Student: How does a small binder grip a helix on which greasy aromatic rings lie among charged and polar side chains? The target is an Arc-like DNA binding domain-containing protein from Acetobacteraceae, and the design is a 65-residue minibinder.

Target sequence: MYCYEPAGFIASRKKWVHLWCMKQRHDEPQFKFRIPSELKEALELAAQTNNRTLTSEIIHRLEKSFSSNQSPWIAQTQKDALEFQLFQVQSKLKWLSQKWNERLDTKKPLGNLESIMYESDISALEDSILFLKNKISEIDSIK

Starting design: SLREIYERSMRQAEDVEAFLLNQLADARADGDSDDLLEEILKDMRAFEDFAGDFFGKVRRRMAAQ

Computed backbone of the complex, before any changes:
Amino acid sequence: MYCYEPAGFIASRKKWVHLWCMKQRHDEPQFKFRIPSELKEALELAAQTNNRTLTSEIIHRLEKSFSSNQSPWIAQTQKDALEFQLFQVQSKLKWLSQKWNERLDTKKPLGNLESIMYESDISALEDSILFLKNKISEIDSIK
Amino acid sequence: SLREIYERSMRQAEDVEAFLLNQLADARADGDSDDLLEEILKDMRAFEDFAGDFFGKVRRRMAAQ
């Protein structure tokens, strides 16, 4: 935020910047509006419940409203990310499984500990695939 | 947020890329068949294409906010 105005060469730049920054709260806009009595009473009760002023309660709810309207793409992007994660996990599973099968067959067979670690890793990836598929299905069912 | 999705997905993609590079290095060190090596390279290209498409979409959506 550009909160600086040069005062000229007589006054120090740091001094002018300091004074300007000390007045930051005077930059907040004020406006007035009318609301239904029932809404005002509901906001007052909520503010009391949340241990804050009426003004703070209103600001909080407005900020939350803008957060929920951040992007029309948020749900689609969440789905796209899950599909990318699924592709990634499926790719890992493919190559870990193929390495496991090749090591079982002929070249450099695995020791007992190594086998247990491979089986554990494969099982975790399979569980991840099921989890991701379920999450994607949940998003699709909402839409 | 879209930035959180982007950053999380980037870390995951770096992890997978490192994993695939290790599969390629292991296959070369073990003297595995050219068919296996070609398959790993093909999957690395597919991963890069998917990642490029995904990150391109997310970057465009973040710019439109």

Tutor: It has to cover the rings while leaving the polar groups a partner or access to water. All structures and binding outcomes here come from computed models of the complex, not from measurement.

The binder starts with two helices laid along the site. Its aromatic side chains gather around target Phe84 and Phe87, and another cluster surrounds target Trp95. Salt bridges reach target Asp80 toward one end and Lys94 and Lys99 toward the other. Each round is compared with the working design, the best so far.

Student: What happens with p.Phe55Met, in the binder's second helix?

Tutor: It ranks about the same and is not kept. Binder Phe55 rests against target Phe84, whereas the flexible methionine meets target Trp16. One hydrophobic contact may simply be standing in for another.

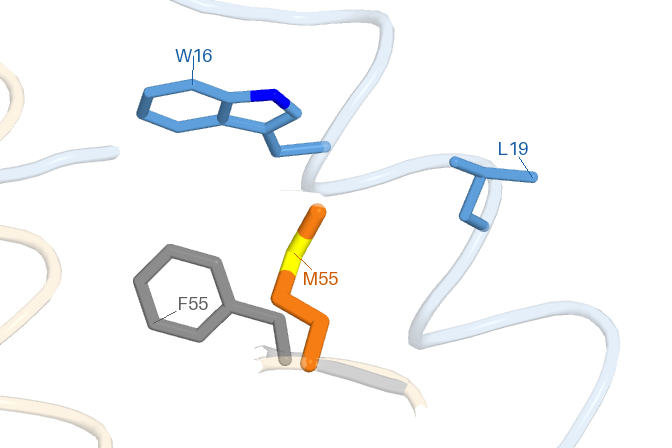
The p.Phe55Met mutation near target Trp16 and Leu19, with the old side chain gray, the new one orange and target residues blue. In every panel, a dashed line is a polar contact in that particular model; the text goes by what most predictions agree on, which may be fewer bonds.

Student: And its neighbour, with p.Phe54Leu?

Tutor: Computed binding goes down sharply. Leucine touches the same target residues as the ring did, Asp80, Ala81 and Phe84, but the binder moves and its Phe55 leaves target Phe84. A branched side chain probably cannot supply the broad, flat surface that seats this helix.

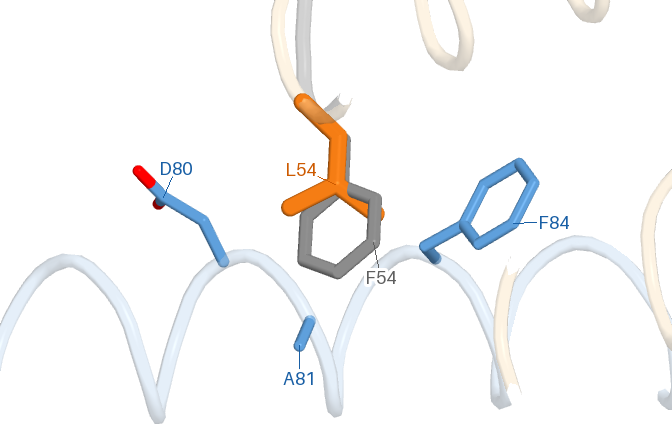
The p.Phe54Leu mutation beside target Asp80, Ala81 and Phe84.

Student: What if p.Gln12Asn, in the first helix, accompanies p.Phe54Leu?

Tutor: That ranks far lower than the working design. Binder Gln12 had a hydrogen bond to target Gln85, which the shorter asparagine might struggle to reach, but the variant cannot be placed reliably. Since p.Phe54Leu is already costly alone, the asparagine's share is unknown.

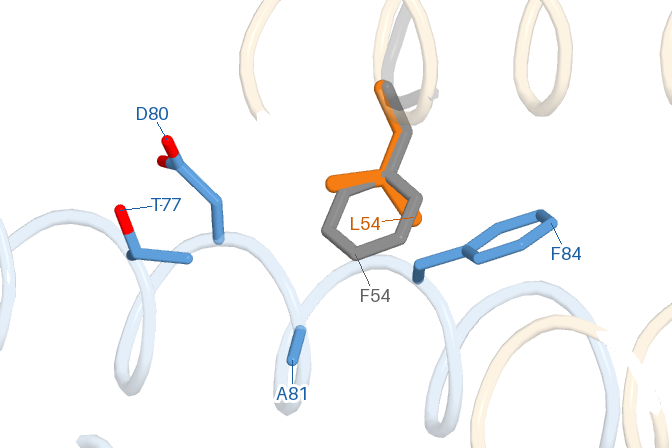
The p.Phe54Leu mutation laid onto the earlier pose, with target Thr77, Asp80, Ala81 and Phe84.

Student: How does p.Leu36Phe fare, early in the second helix?

Tutor: Predicted binding is essentially unchanged, so leucine stays. Either side chain lies against target Trp95, although the binder's position shifts. Pairing ring with ring apparently adds little to what leucine offers.

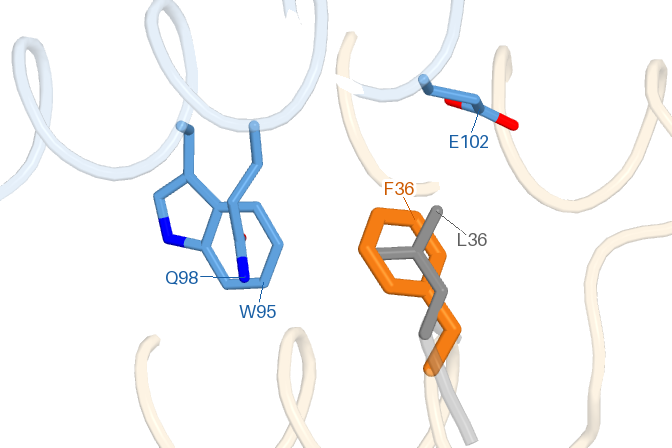
The p.Leu36Phe mutation near target Trp95, Gln98 and Glu102.

Student: What about p.Ser1Leu with p.Asp30Glu?

Tutor: The pair is predicted to bind worse. At the binder's tip, leucine settles against target Ile74, which serine only grazed, while position 30 in the first helix has no stable partner either way. The binder shifts, but these contacts don't explain the decline.

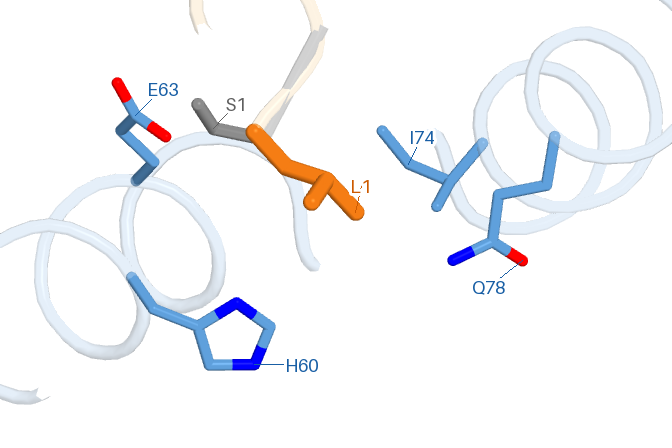
The p.Ser1Leu mutation with target His60, Glu63, Ile74 and Gln78.

Student: Suppose the second helix takes p.Phe54Trp and p.Arg61Val.

Tutor: By the model, it is much less likely to bind, and no dependable arrangement emerges. Binder Arg61 had leaned on target Trp73, hydrogen-bonded to Thr77 and formed a salt bridge with Asp80. Valine lacks that reach and charge, and tryptophan may crowd the spot by target Ala81 and Phe84. Either mutation could be responsible.

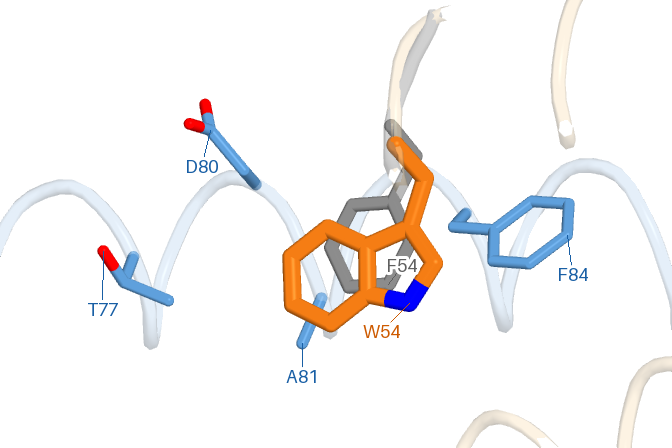
The p.Phe54Trp mutation laid onto the earlier pose, with target Thr77, Asp80, Ala81 and Phe84.

Student: What does p.Ser1Ile do alone?

Tutor: It ranks lower. Like serine, isoleucine only brushes target Ile74, and the binder moves. The contacts offer no clear cause, but neither round with a greasy first residue has helped.

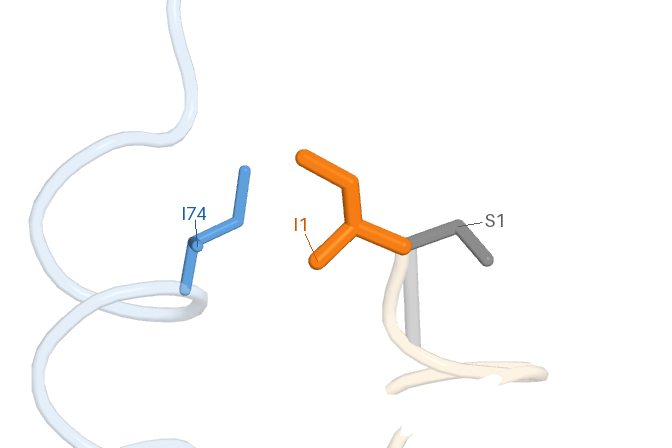
The p.Ser1Ile mutation beside target Ile74.

Student: And p.Asp43Asn together with p.Phe50Ile, both in the second helix?

Tutor: Computed binding holds about level, and neither is carried forward. Binder Asp43 had a salt bridge to target Lys94 and a hydrogen bond to Trp95, while neutral asparagine merely skims Lys94. The bridge from binder Asp26 to target Lys99 also goes. Isoleucine keeps the old ring's contacts with target Phe84 and Phe87. Those polar links may be worth little, perhaps because water competes for them, or isoleucine may offset their loss.

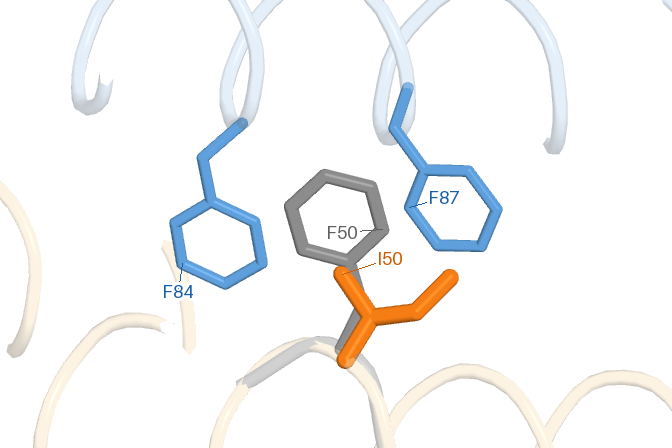
The p.Phe50Ile mutation beside target Phe84 and Phe87.

Student: What comes of p.Ala51Met?

Tutor: It is predicted to diminish binding greatly. Binder Ala51 sits against target Phe84, but methionine finds no lasting contact, and binder Phe54 and Phe55 both lose that ring as the pose changes. Alanine's smallness probably lets its neighbours get close.

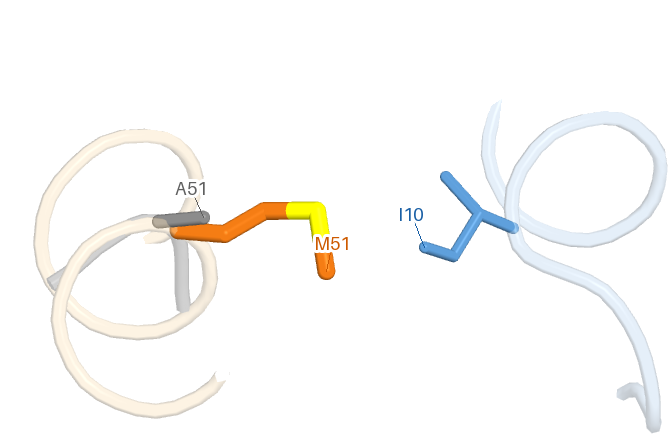
The p.Ala51Met mutation with target Ile10.

Student: How about one mutation in each helix, p.Ile5Val and p.Arg61His?

Tutor: The variant ranks far lower, with no trustworthy placement. Binder Ile5 had covered target Thr77 and Gln78, and valine is shorter. Histidine, also shorter and mostly uncharged, is unlikely to reproduce arginine's salt bridge to target Asp80. Both could loosen this end, though their effects can't be separated.

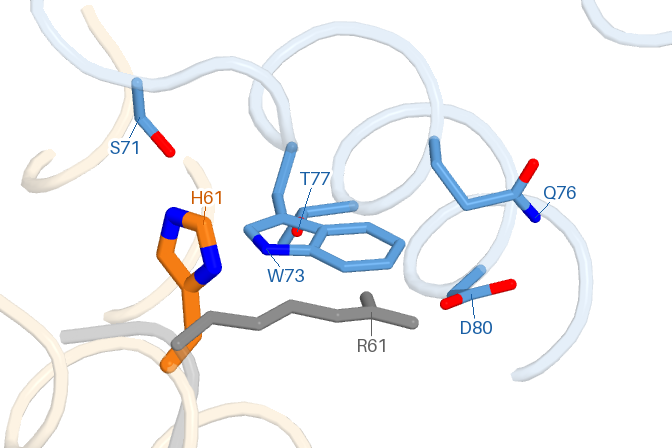
The p.Arg61His mutation laid onto the earlier pose, with target Trp73, Thr77 and Asp80.

Student: What follows from p.Phe50Trp with p.Gln65Asp?

Tutor: Computed binding falls steeply. Tryptophan retains target Phe84 and Phe87 and adds Glu83, while the binder's terminal residue trades contact with target Ser71 for a hydrogen bond to Gln70. Binder Phe47 also loses target Gln88. The larger ring may disturb nearby packing, but the new charge could matter too.

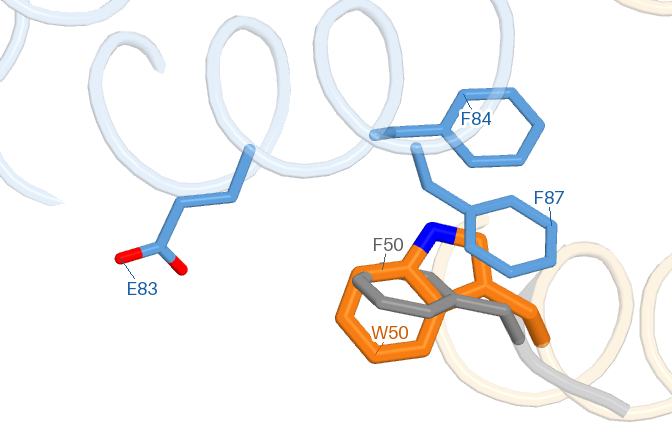
The p.Phe50Trp mutation beside target Glu83, Phe84 and Phe87.

Student: And p.Phe47Trp, in the middle of the second helix?

Tutor: It is predicted to bind worse. Phenylalanine touched target Phe84, Phe87 and Gln88. Tryptophan keeps only Phe87 of these and reaches target Trp16 and Trp20 as the binder shifts, which suggests that the extra bulk doesn't fit the original space.

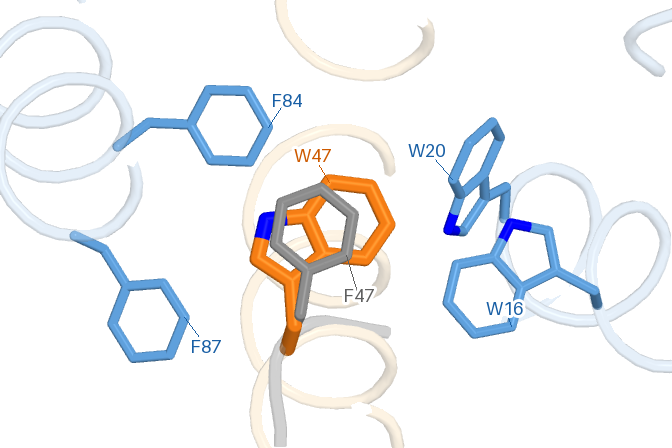
The p.Phe47Trp mutation among target Trp16, Trp20, Phe84 and Phe87.

Student: What of p.Phe50Leu plus p.Lys57Met?

Tutor: The model makes that pair far less likely to bind. Leucine still meets target Phe84 and Phe87, and position 57, further along the helix, hardly reaches target Asp80 before or after. The binder moves, its Phe47 leaving target Gln88 and its Val58 leaving Thr77. Since isoleucine at 50 was tolerated in another pairing, losing the ring is not a sufficient explanation.

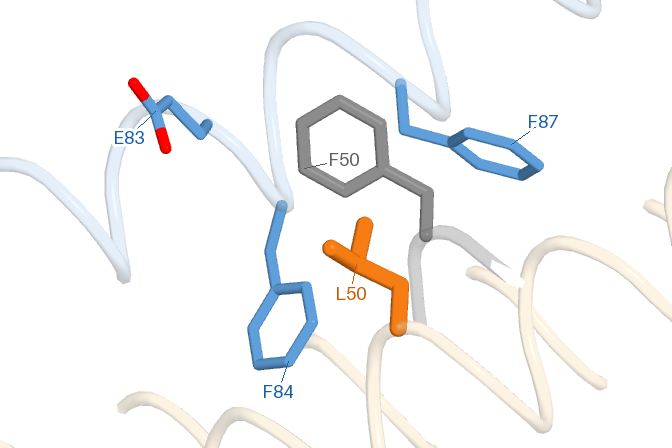
The p.Phe50Leu mutation beside target Glu83, Phe84 and Phe87.

Student: How do p.Phe47Ala and p.Phe50Tyr do together?

Tutor: They rank higher, and both enter the working design. Alanine keeps contact with target Phe87 but gives up Phe84 and Gln88, so that Gln88 contact seems dispensable after all. Tyrosine preserves the packing against target Phe84 and Phe87. Less bulk at 47 may let the helix settle differently, and a hydroxyl may suit the polar edge of this patch, but neither mutation can be credited alone.

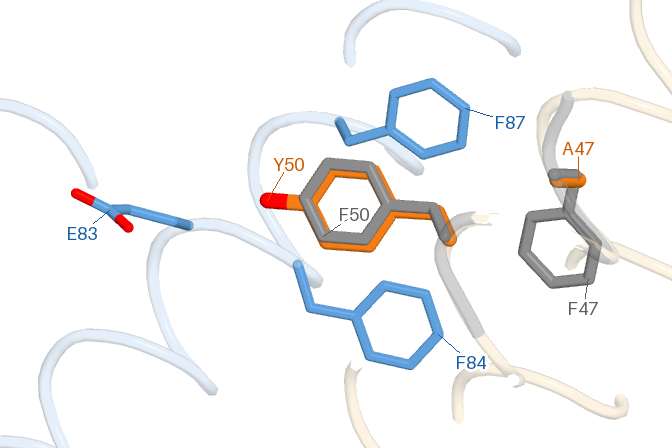
The p.Phe47Ala and p.Phe50Tyr mutations with target Glu83, Phe84 and Phe87.

Student: On that background, what does p.Leu2Met do?

Tutor: The ranking hardly moves, so leucine remains. At the start of the first helix, methionine keeps target Thr77 and exchanges Ile74 for Trp73. It looks like an even trade between hydrophobic partners.

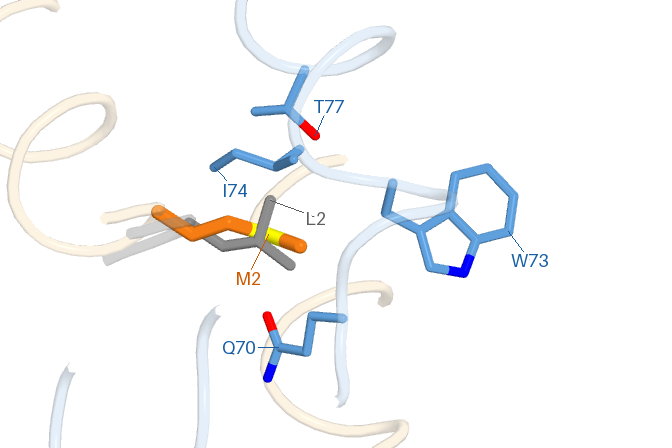
The p.Leu2Met mutation near target Gln70, Trp73, Ile74 and Thr77.

Student: And p.Val16His, midway along that helix?

Tutor: It is predicted to boost binding and joins the working design. Valine touched only target Gln88. With a shift in pose, histidine lies against target Phe87, Gln88 and Ser91 and hydrogen-bonds to Ser91. A ring carrying polar nitrogens plausibly suits a spot where an aromatic face adjoins a hydroxyl.

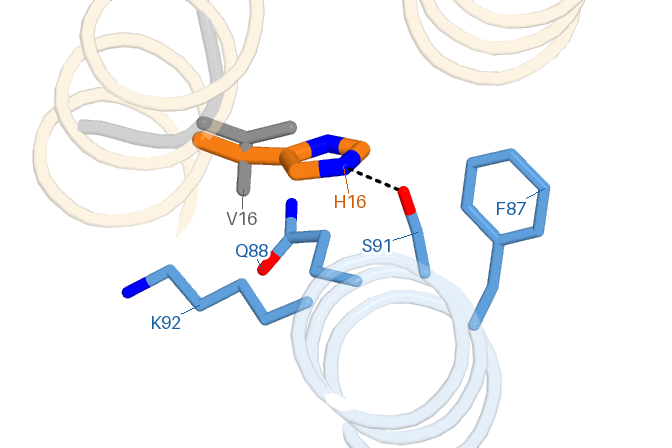
The p.Val16His mutation with target Phe87, Gln88, Ser91 and Lys92.

Student: What happens with p.Glu39Tyr and p.Phe54Gln, in the second helix?

Tutor: That variant is predicted to bind far worse, and its position on the target is uncertain. Binder Glu39 had touched target Trp95 and formed a salt bridge with Lys94, which neutral tyrosine cannot make. Glutamine puts a polar amide where a ring met target Asp80, Ala81 and Phe84. This fits the earlier sensitivity of position 54, though both mutations may contribute.

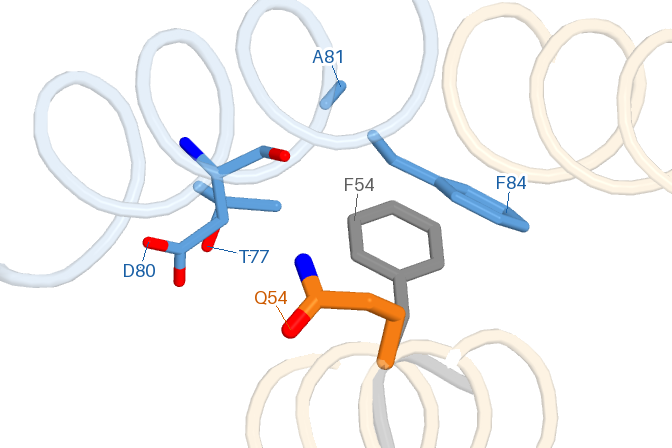
The p.Phe54Gln mutation laid onto the earlier pose, with target Thr77, Asp80, Ala81 and Phe84.

Student: Which design comes out best overall?

Tutor: The one carrying p.Val16His, p.Phe47Ala and p.Phe50Tyr. It ranks far higher than the start, and its interface is predicted with confidence.

Final design: SLREIYERSMRQAEDHEAFLLNQLADARADGDSDDLLEEILKDMRAAEDYAGDFFGKVRRRMAAQ

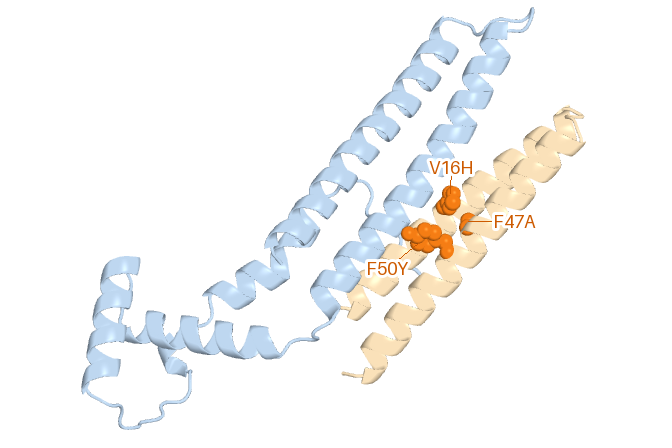
The final complex, with the target pale blue, the binder pale orange and the side chains changed by p.Val16His, p.Phe47Ala and p.Phe50Tyr as orange spheres.

Student: So what does this target want from a binder?

Tutor: The predictions favor a closely fitted cover over target Phe84 and Phe87. On the binder, that means phenylalanine at 54, a small residue at 51, and alanine at 47 paired with tyrosine at 50. Beside them, histidine at 16 supplies both packing and a hydrogen bond to target Ser91.

Toward one end, binder Phe19, Leu36 and Ile40 give target Trp95 hydrophobic company. Acidic binder residues 15, 26, 39 and 43 face target Lys92, Lys94 and Lys99, although not every salt bridge appears essential. Toward the other end, binder Leu2, Ile5 and Val58 cover target Thr77, and binder Arg61 pairs with target Asp80. That arginine looks worth keeping, though it is only ever replaced alongside another mutation.

The predictions argue against replacing binder Phe54, putting bulk at 51 or tryptophan at 47, and making the first residue greasy. Hydrophobic swaps at 2, 36 and 55 are tolerated without gain. Overall, they favor side chains matched to the local space and polarity over ones that are simply larger.